Researcher: The target is DbtAb, the ferredoxin component of an initial dioxygenase from Burkholderiaceae, possibly shown here as just one domain. Such ferredoxins pass electrons to their partner oxygenase. The binder is an antibody Fv, a heavy-chain and a light-chain variable domain, and residues are numbered sequentially along each chain.

Target sequence: MGNKVYLCEVQCVPEGKMKRVDVEGLQPLAVFNVGSQFYVTSNICTHNVAVLTDGYFEGEIVECPLHGGSFNVKTGEPCSFPCEIPVKTYETVVENGKIYIAE

Starting antibody, both chains: VH: EVQLVQSGAEVKKPGASVKVSCKASGYGPDGPSLHWVRQAPGQGLEWMGRINLIYGSTNYAQKFQGRVTMTRDTSISTAYMELSRLRSDDTAVYYCARLNDDYWGQGTLVTVSS VL: QSVLTQPPSVSEAPRQRVTISCSGSSSNDEDIRIHWYQQLPGKAPKLLIYYDDKRLAGVSDRFSGSKSGTSASLAISGLQSEDEADYYCAALDKDRHTEVFGGGTKLTVL

What does the site look like?

Modeller: It is a mixed surface. Target Tyr56 and Phe57 offer aromatic area, Ile61 and Leu66 are greasy, and Asp54, Glu58 and Glu63 bring negative charge. Glycines at 68 and 69 leave little side chain to grip. In the starting pose, the heavy chain covers Glu58 through His67, while the light chain sits over Val49, Ala50, Asp54 and Tyr56. The structures and the outcomes of the trials are all computed: each is a prediction model's view of the interface, not a measurement from the lab.

Researcher: Trial 1 takes a proline in CDR-H1 and makes it aromatic: heavy-chain Pro32→Phe. How does it fare?

Modeller: It ranks level with the starting design, so the start stays the best design so far. Pro32 packs on target Ile61 and Glu63. Phe32 keeps both and adds Tyr56, but elsewhere heavy-chain Asn100 loses its hydrogen bond to the backbone of His67, and light-chain Leu92 no longer packs on Tyr56. The likely reading is that the extra aromatic contact is offset by these losses.

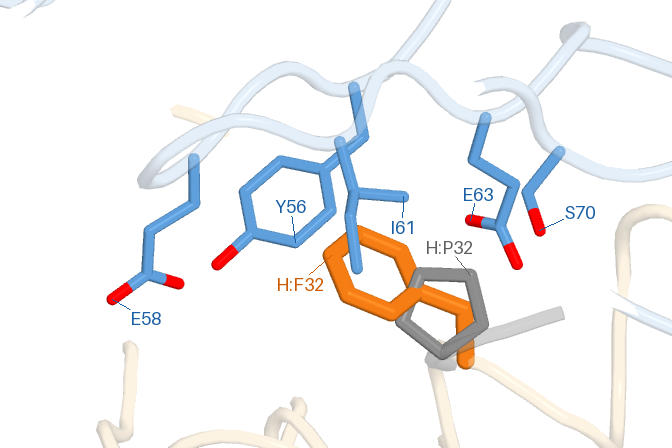
Heavy-chain Pro32→Phe, with the old side chain in gray, the new one in orange and target residues Tyr56, Glu58, Ile61, Glu63 and Ser70 in blue. These views use one predicted model apiece and draw its polar contacts as dashes; the description keeps to bonds found in a majority of the models.

Researcher: Trial 2 pairs two mutations, heavy-chain Tyr55→Gln in CDR-H2 and light-chain Lys94→Tyr in CDR-L3. What happens?

Modeller: The pair is predicted to destabilize the complex by a large margin, and neither mutation is kept. Tyr55 packs on target Glu58 and Gly59 and hydrogen-bonds to the backbone of Glu60; Gln55 keeps only the packing on Glu58. Lys94 forms a salt bridge with Asp54, whereas Tyr94 merely packs there. Losing an aromatic ring on one side and a matched charge on the other plausibly explains the fall, though the trial can't divide the blame. A new salt bridge from heavy-chain Arg50 to Glu58 doesn't make up for it.

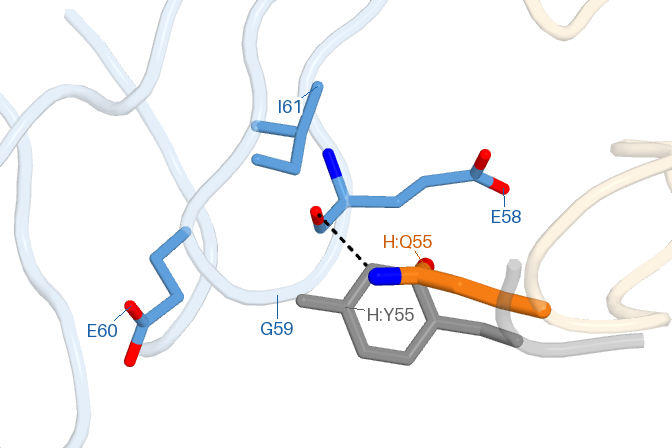
Heavy-chain Tyr55→Gln beside target residues Glu58, Gly59, Glu60 and Ile61.

Researcher: Trial 3 returns to the same heavy-chain position with a different partner: heavy-chain Tyr55→Lys and light-chain Tyr51→Trp, the latter in CDR-L2.

Modeller: This one comes out far behind in the prediction, so the starting design still leads. Before the change, Tyr55 holds Glu58, Gly59 and the backbone of Glu60, while light-chain Tyr51 packs on target Ala50 and hydrogen-bonds to Asp54. With both mutations, the model can't settle on a placement for either new side chain. There are no reliable new contacts to interpret, and the two effects can't be separated.

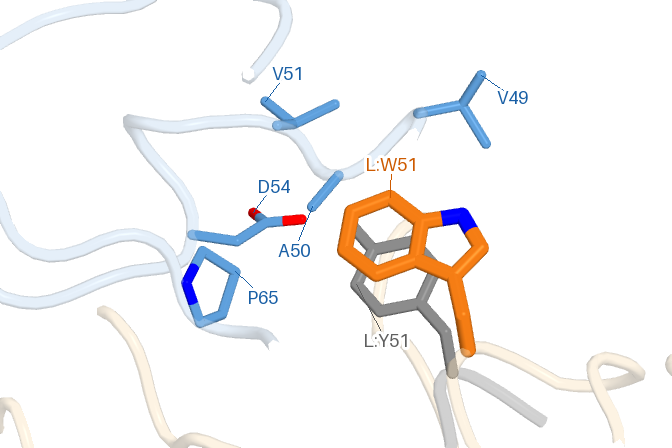
Light-chain Tyr51→Trp, drawn with target residues Val49, Ala50, Val51, Asp54 and Pro65.

Researcher: Trial 4 is a single mutation in CDR-L3, light-chain Leu92→Arg. Does a long, charged side chain work there?

Modeller: It ranks better, and Arg92 is carried forward. Leu92 only packs on target Tyr56; Arg92 packs there too and adds a hydrogen bond to it. A polar group that can bond to the tyrosine may help, but other contacts shift as well. Heavy-chain Asp101 gains a hydrogen bond to the backbone of Gly68 and light-chain His97 gains one to the backbone of Phe57, while heavy-chain Pro32 loses Ile61.

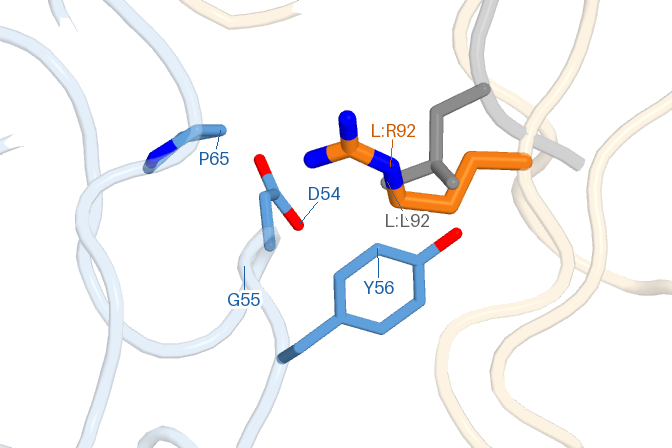
Light-chain Leu92→Arg near target residues Asp54, Gly55, Tyr56 and Pro65.

Researcher: Trial 5 builds on that with two CDR-H1 mutations, heavy-chain Gly31→Asn and Ser33→Glu. Where does it land?

Modeller: Behind the best design so far, by a plain margin, so both mutations are dropped. Gly31 makes only marginal contact, and Asn31 looks productive: it hydrogen-bonds to target Glu63 and to the backbone of Gly69. Ser33 starts with two hydrogen bonds to Glu63, one through its backbone. Glu33 loses both and places a negative charge close to Glu58 and Glu63. That repulsion is a reasonable suspect, but the mutations are tested only together.

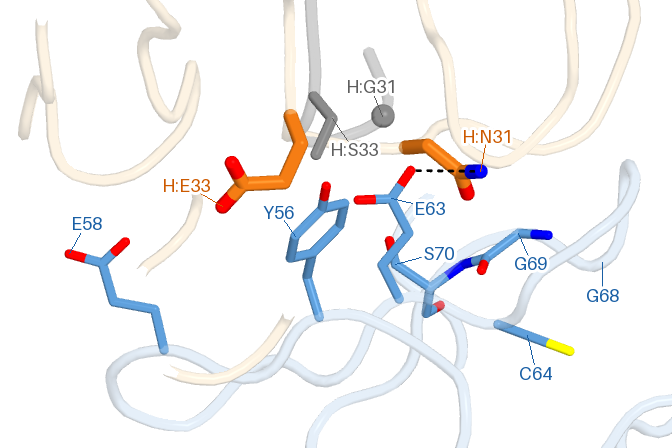
Heavy-chain Gly31→Asn and Ser33→Glu, shown with target residues Tyr56, Glu58, Glu63, Cys64, Gly68, Gly69 and Ser70.

Researcher: Trial 6 puts the opposite charge at that second position: heavy-chain Ser33→Lys, alone.

Modeller: It is predicted to destabilize the complex, and strongly; Ser33 stays. Despite its positive charge, Lys33 forms no salt bridge with Glu63. It packs on target Tyr56, and both of the serine's hydrogen bonds to Glu63 disappear. Light-chain Glu99 also loses its hydrogen bond to Tyr56. Size may be the problem, since a small polar residue fits here and a long one seems to disturb its surroundings.

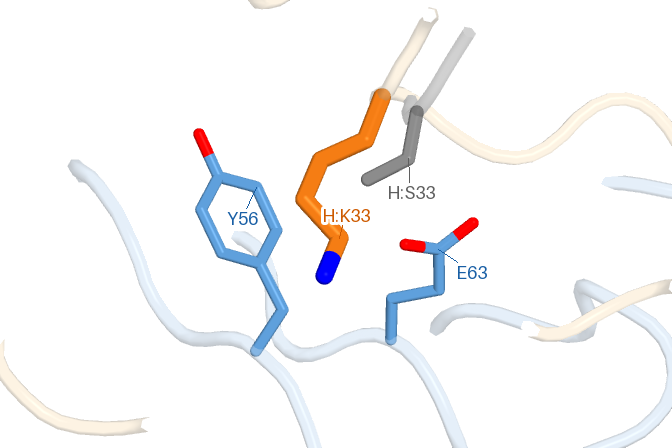
Heavy-chain Ser33→Lys with target residues Tyr56 and Glu63.

Researcher: Trial 7 goes back to CDR-L3 with light-chain His97→Phe. What does the prediction say?

Modeller: It comes out ahead, and Phe97 joins Arg92 in the best design so far. His97 packs on target Tyr56 and hydrogen-bonds to the backbone of Phe57. Phe97 gives up that bond but packs across Tyr56, Phe57 and Glu58. A more hydrophobic ring probably suits this aromatic patch better. Heavy-chain Arg50 also gains salt bridges with Glu58 and Glu63, which may contribute.

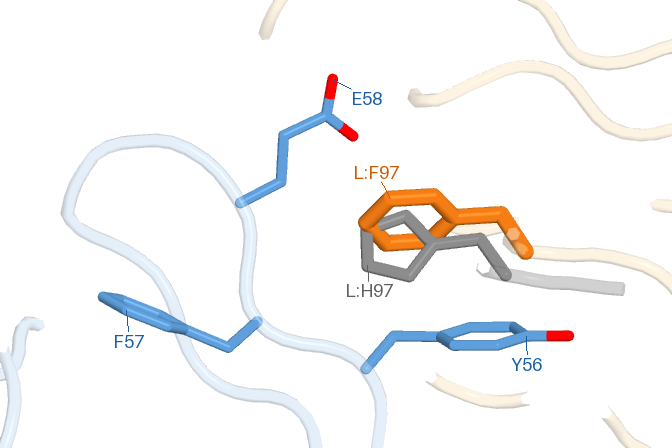
Light-chain His97→Phe against target residues Tyr56, Phe57 and Glu58.

Researcher: Trial 8 trims the arginine from trial 4, light-chain Arg92→Ala. Is that side chain still needed?

Modeller: Apparently not much: the ranking hardly moves, and Arg92 remains by default. In the current pose Arg92 packs on target Tyr56 without the earlier hydrogen bond, and Ala92 scarcely reaches it. Heavy-chain Arg50 loses its salt bridge with Glu63, while Asp101 regains its bond to the backbone of Gly68. So the arginine's own contact seems to count for little in this context, and its earlier advantage over leucine isn't fully explained.

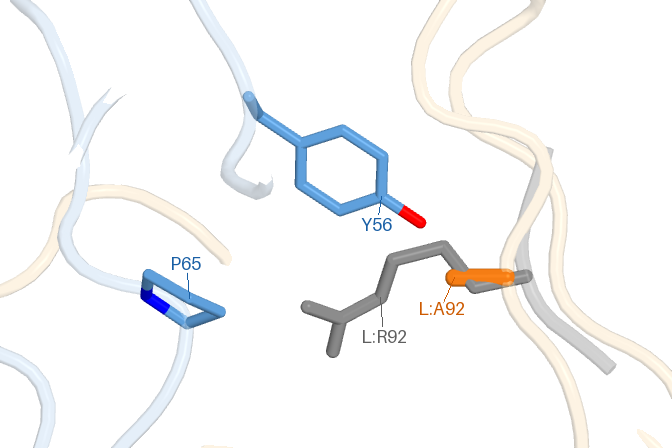
Light-chain Arg92→Ala near target residues Tyr56 and Pro65.

Researcher: Trial 9 combines heavy-chain Gly31→Ser in CDR-H1 with light-chain Tyr51→Lys in CDR-L2. Both positions have been changed before, with other residues.

Modeller: Together they rank better, and both are carried forward. Ser31 packs on target Gly68, where Gly31 makes only slight contact. Tyr51 packs on Asp54, and Lys51 replaces that with a salt bridge. Opposite charges meeting at Asp54 offer a natural explanation, but serine may share the credit, because neither mutation is tried alone.

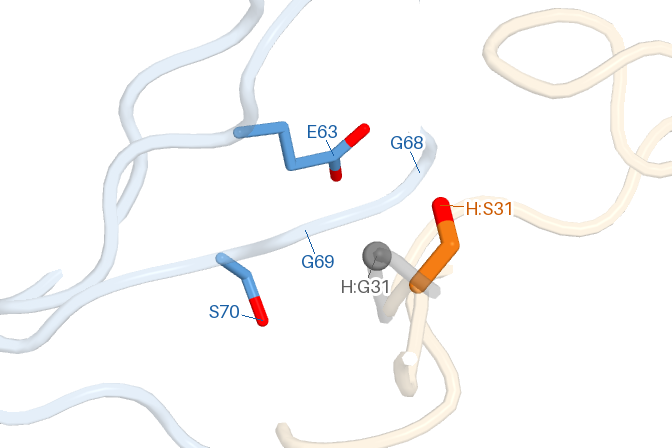
Heavy-chain Gly31→Ser with target residues Glu63, Gly68, Gly69 and Ser70.

Researcher: Trial 10 adds a greasy side chain early in CDR-H1: heavy-chain Gly28→Ile.

Modeller: No real change, so Gly28 stays. The glycine sits at the edge, brushing target Ser80 and Cys83, and Ile28 does no more than graze Phe81. Neighbouring Pro29 loses its packing on Glu84. Added bulk probably gains little where there is so little target surface to cover.

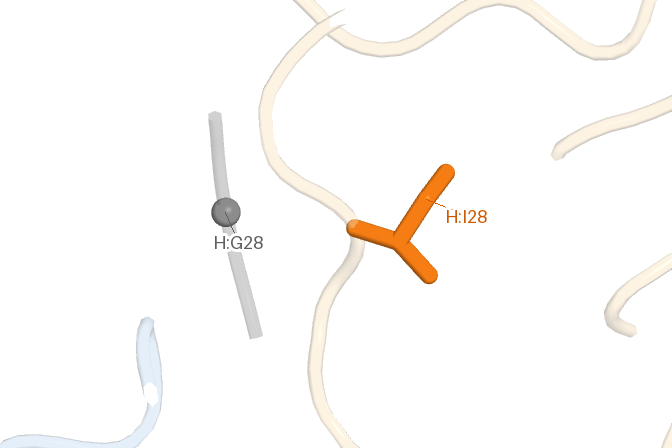
Heavy-chain Gly28→Ile, with the old binder laid onto the new pose and no target residue close enough to be drawn.

Researcher: Trial 11 changes two light-chain residues, Lys54→Glu in CDR-L2 and Glu99→Ala in CDR-L3. Do those charges matter?

Modeller: The pair ranks about even with the best design so far, and neither mutation is adopted. Glu54 packs on target Val49 just as Lys54 does, so its charge seems unimportant to that contact. Ala99 loses the hydrogen bond that Glu99 makes to Tyr56, at no visible cost to the ranking of the pair.

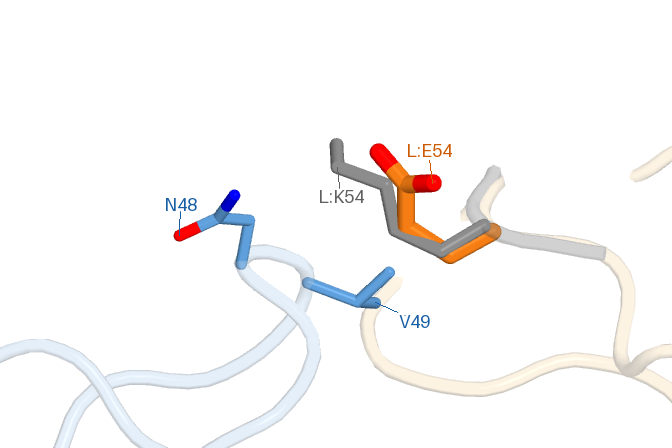
Light-chain Lys54→Glu beside target residues Asn48 and Val49.

Researcher: Trial 12 removes two heavy-chain arginines, Arg50→Gln in CDR-H2 and Arg98→Asn in CDR-H3.

Modeller: It falls far behind in the prediction, and both arginines stay. Arg50 forms salt bridges with target Glu58 and Glu63, whereas Arg98 only skims Gly68. The model finds no dependable placement for either replacement. Losing the charge match at Arg50 is the likelier cause, since glutamine is neutral, but the trial doesn't isolate it.

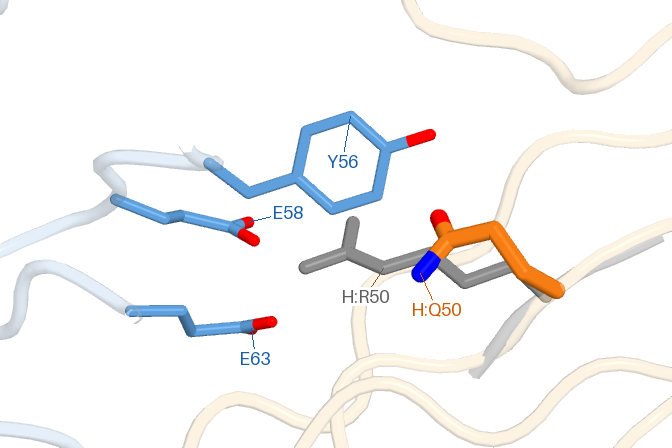
Heavy-chain Arg50→Gln, the variant laid onto the earlier design's pose, with target residues Tyr56, Glu58 and Glu63.

Researcher: Trial 13 tries light-chain Arg33→Tyr in CDR-L1 together with Glu99→Ala again.

Modeller: The two versions are close to a tie, so the best design so far is unchanged. Arg33 has no lasting contact with the target, and Tyr33 just grazes Asp54. The Glu99 bond to Tyr56 goes, while Arg92 gains one to the same tyrosine. That exchange may help keep the balance, although several light-chain packing contacts also fade.

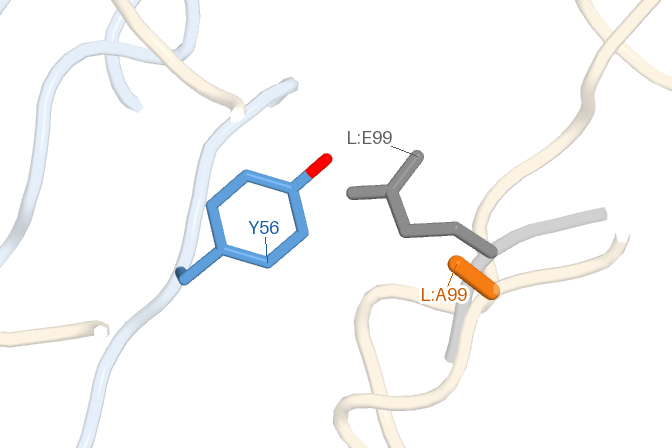
Light-chain Glu99→Ala with target residue Tyr56.

Researcher: Trial 14 is a light touch in CDR-L3: light-chain Thr98→Ser.

Modeller: The prediction barely separates them, and Thr98 is retained. Its backbone hydrogen bond to target Tyr56 is missing with Ser98, and so is the bond from Glu99. Heavy-chain Pro32 regains Ile61 and Asn52 packs on Glu58, which perhaps compensates.

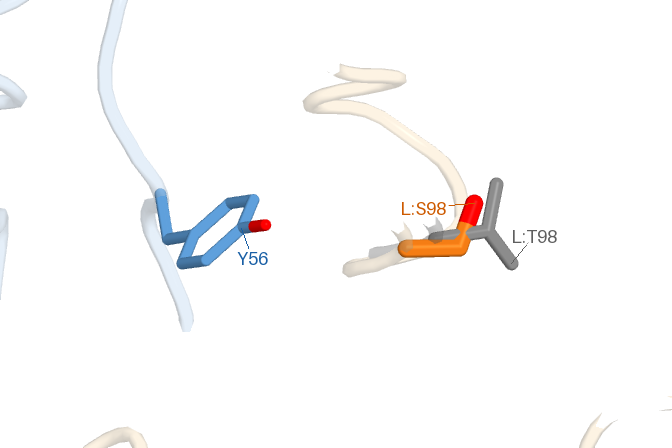
Light-chain Thr98→Ser near target residue Tyr56.

Researcher: Trial 15 asks about light-chain Glu99→Ala by itself.

Modeller: It too ranks level, and Glu99 stays. The hydrogen bond to target Tyr56 is lost, along with light-chain packing by Tyr50 on Ala50 and Leu56 on Leu66. Since the ranking holds without them, that bond looks dispensable in this design.

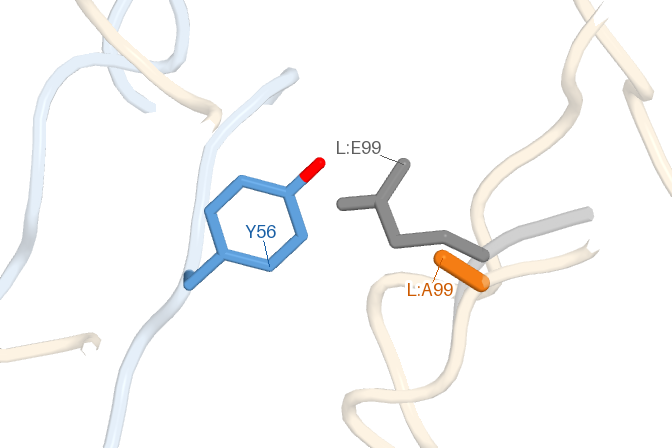
Light-chain Glu99→Ala, tested alone, with target residue Tyr56.

Researcher: And trial 16, light-chain Lys54→Asn?

Modeller: Again there is no meaningful shift, so Lys54 stays. Asn54 still packs on target Val49, as both lysine and glutamate do. Contact with Val49 evidently doesn't depend on charge here.

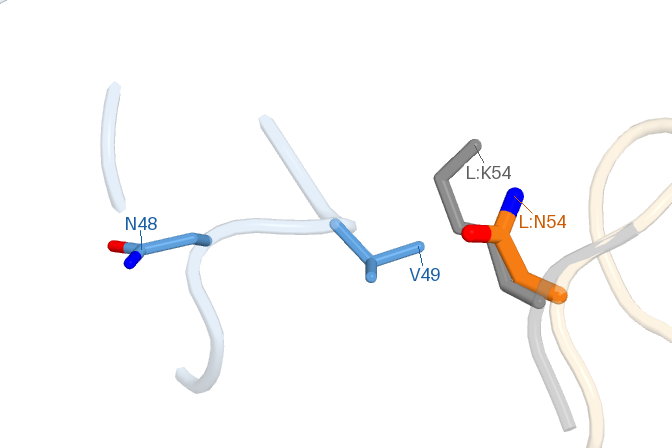
Light-chain Lys54→Asn with target residues Asn48 and Val49.

Researcher: Which design finishes on top?

Modeller: The one from trial 9, carrying heavy-chain Gly31→Ser and light-chain Tyr51→Lys, Leu92→Arg and His97→Phe. It ranks far better than the start, and its predicted interface is confident.

Final antibody, both chains: VH: EVQLVQSGAEVKKPGASVKVSCKASGYGPDSPSLHWVRQAPGQGLEWMGRINLIYGSTNYAQKFQGRVTMTRDTSISTAYMELSRLRSDDTAVYYCARLNDDYWGQGTLVTVSS VL: QSVLTQPPSVSEAPRQRVTISCSGSSSNDEDIRIHWYQQLPGKAPKLLIYKDDKRLAGVSDRFSGSKSGTSASLAISGLQSEDEADYYCAARDKDRFTEVFGGGTKLTVL

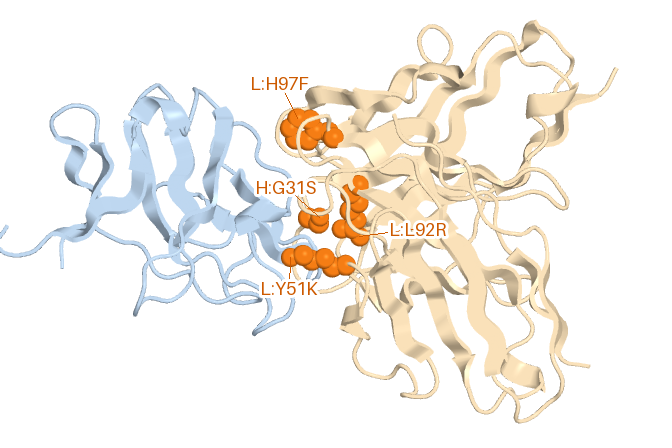
The whole final complex, with the target in pale blue, the binder in pale orange and the side chains that differ from the start as orange spheres.

Researcher: So what does this target want from a binder?

Modeller: The predictions favor matching its negative charges and covering its aromatic patch. Positive side chains suit target Glu58 and Glu63, where heavy-chain Arg50 sits, and Asp54, where light-chain Lys51 sits; both lessons come from paired mutations, so they keep some doubt. Phenylalanine at light-chain 97 is the clearest single gain, spreading over Tyr56, Phe57 and Glu58.

At heavy-chain 33, keep a small, hydrogen-bonding serine facing Glu63. Lysine alone does badly there, and glutamate is suspect, though it is tested only alongside another change. Keep the tyrosine at heavy-chain 55 as well: glutamine and lysine both appear in sharply worse designs, each with a light-chain partner that may share the blame.

Other places look forgiving. Heavy-chain 28 and 32 and light-chain 54, 98 and 99 accept the single changes tried with little effect, and light-chain 92 tolerates alanine once Phe97 is present. A new contact isn't automatically a gain, and a lost hydrogen bond isn't automatically a loss; what matters is how the whole interface is predicted to settle.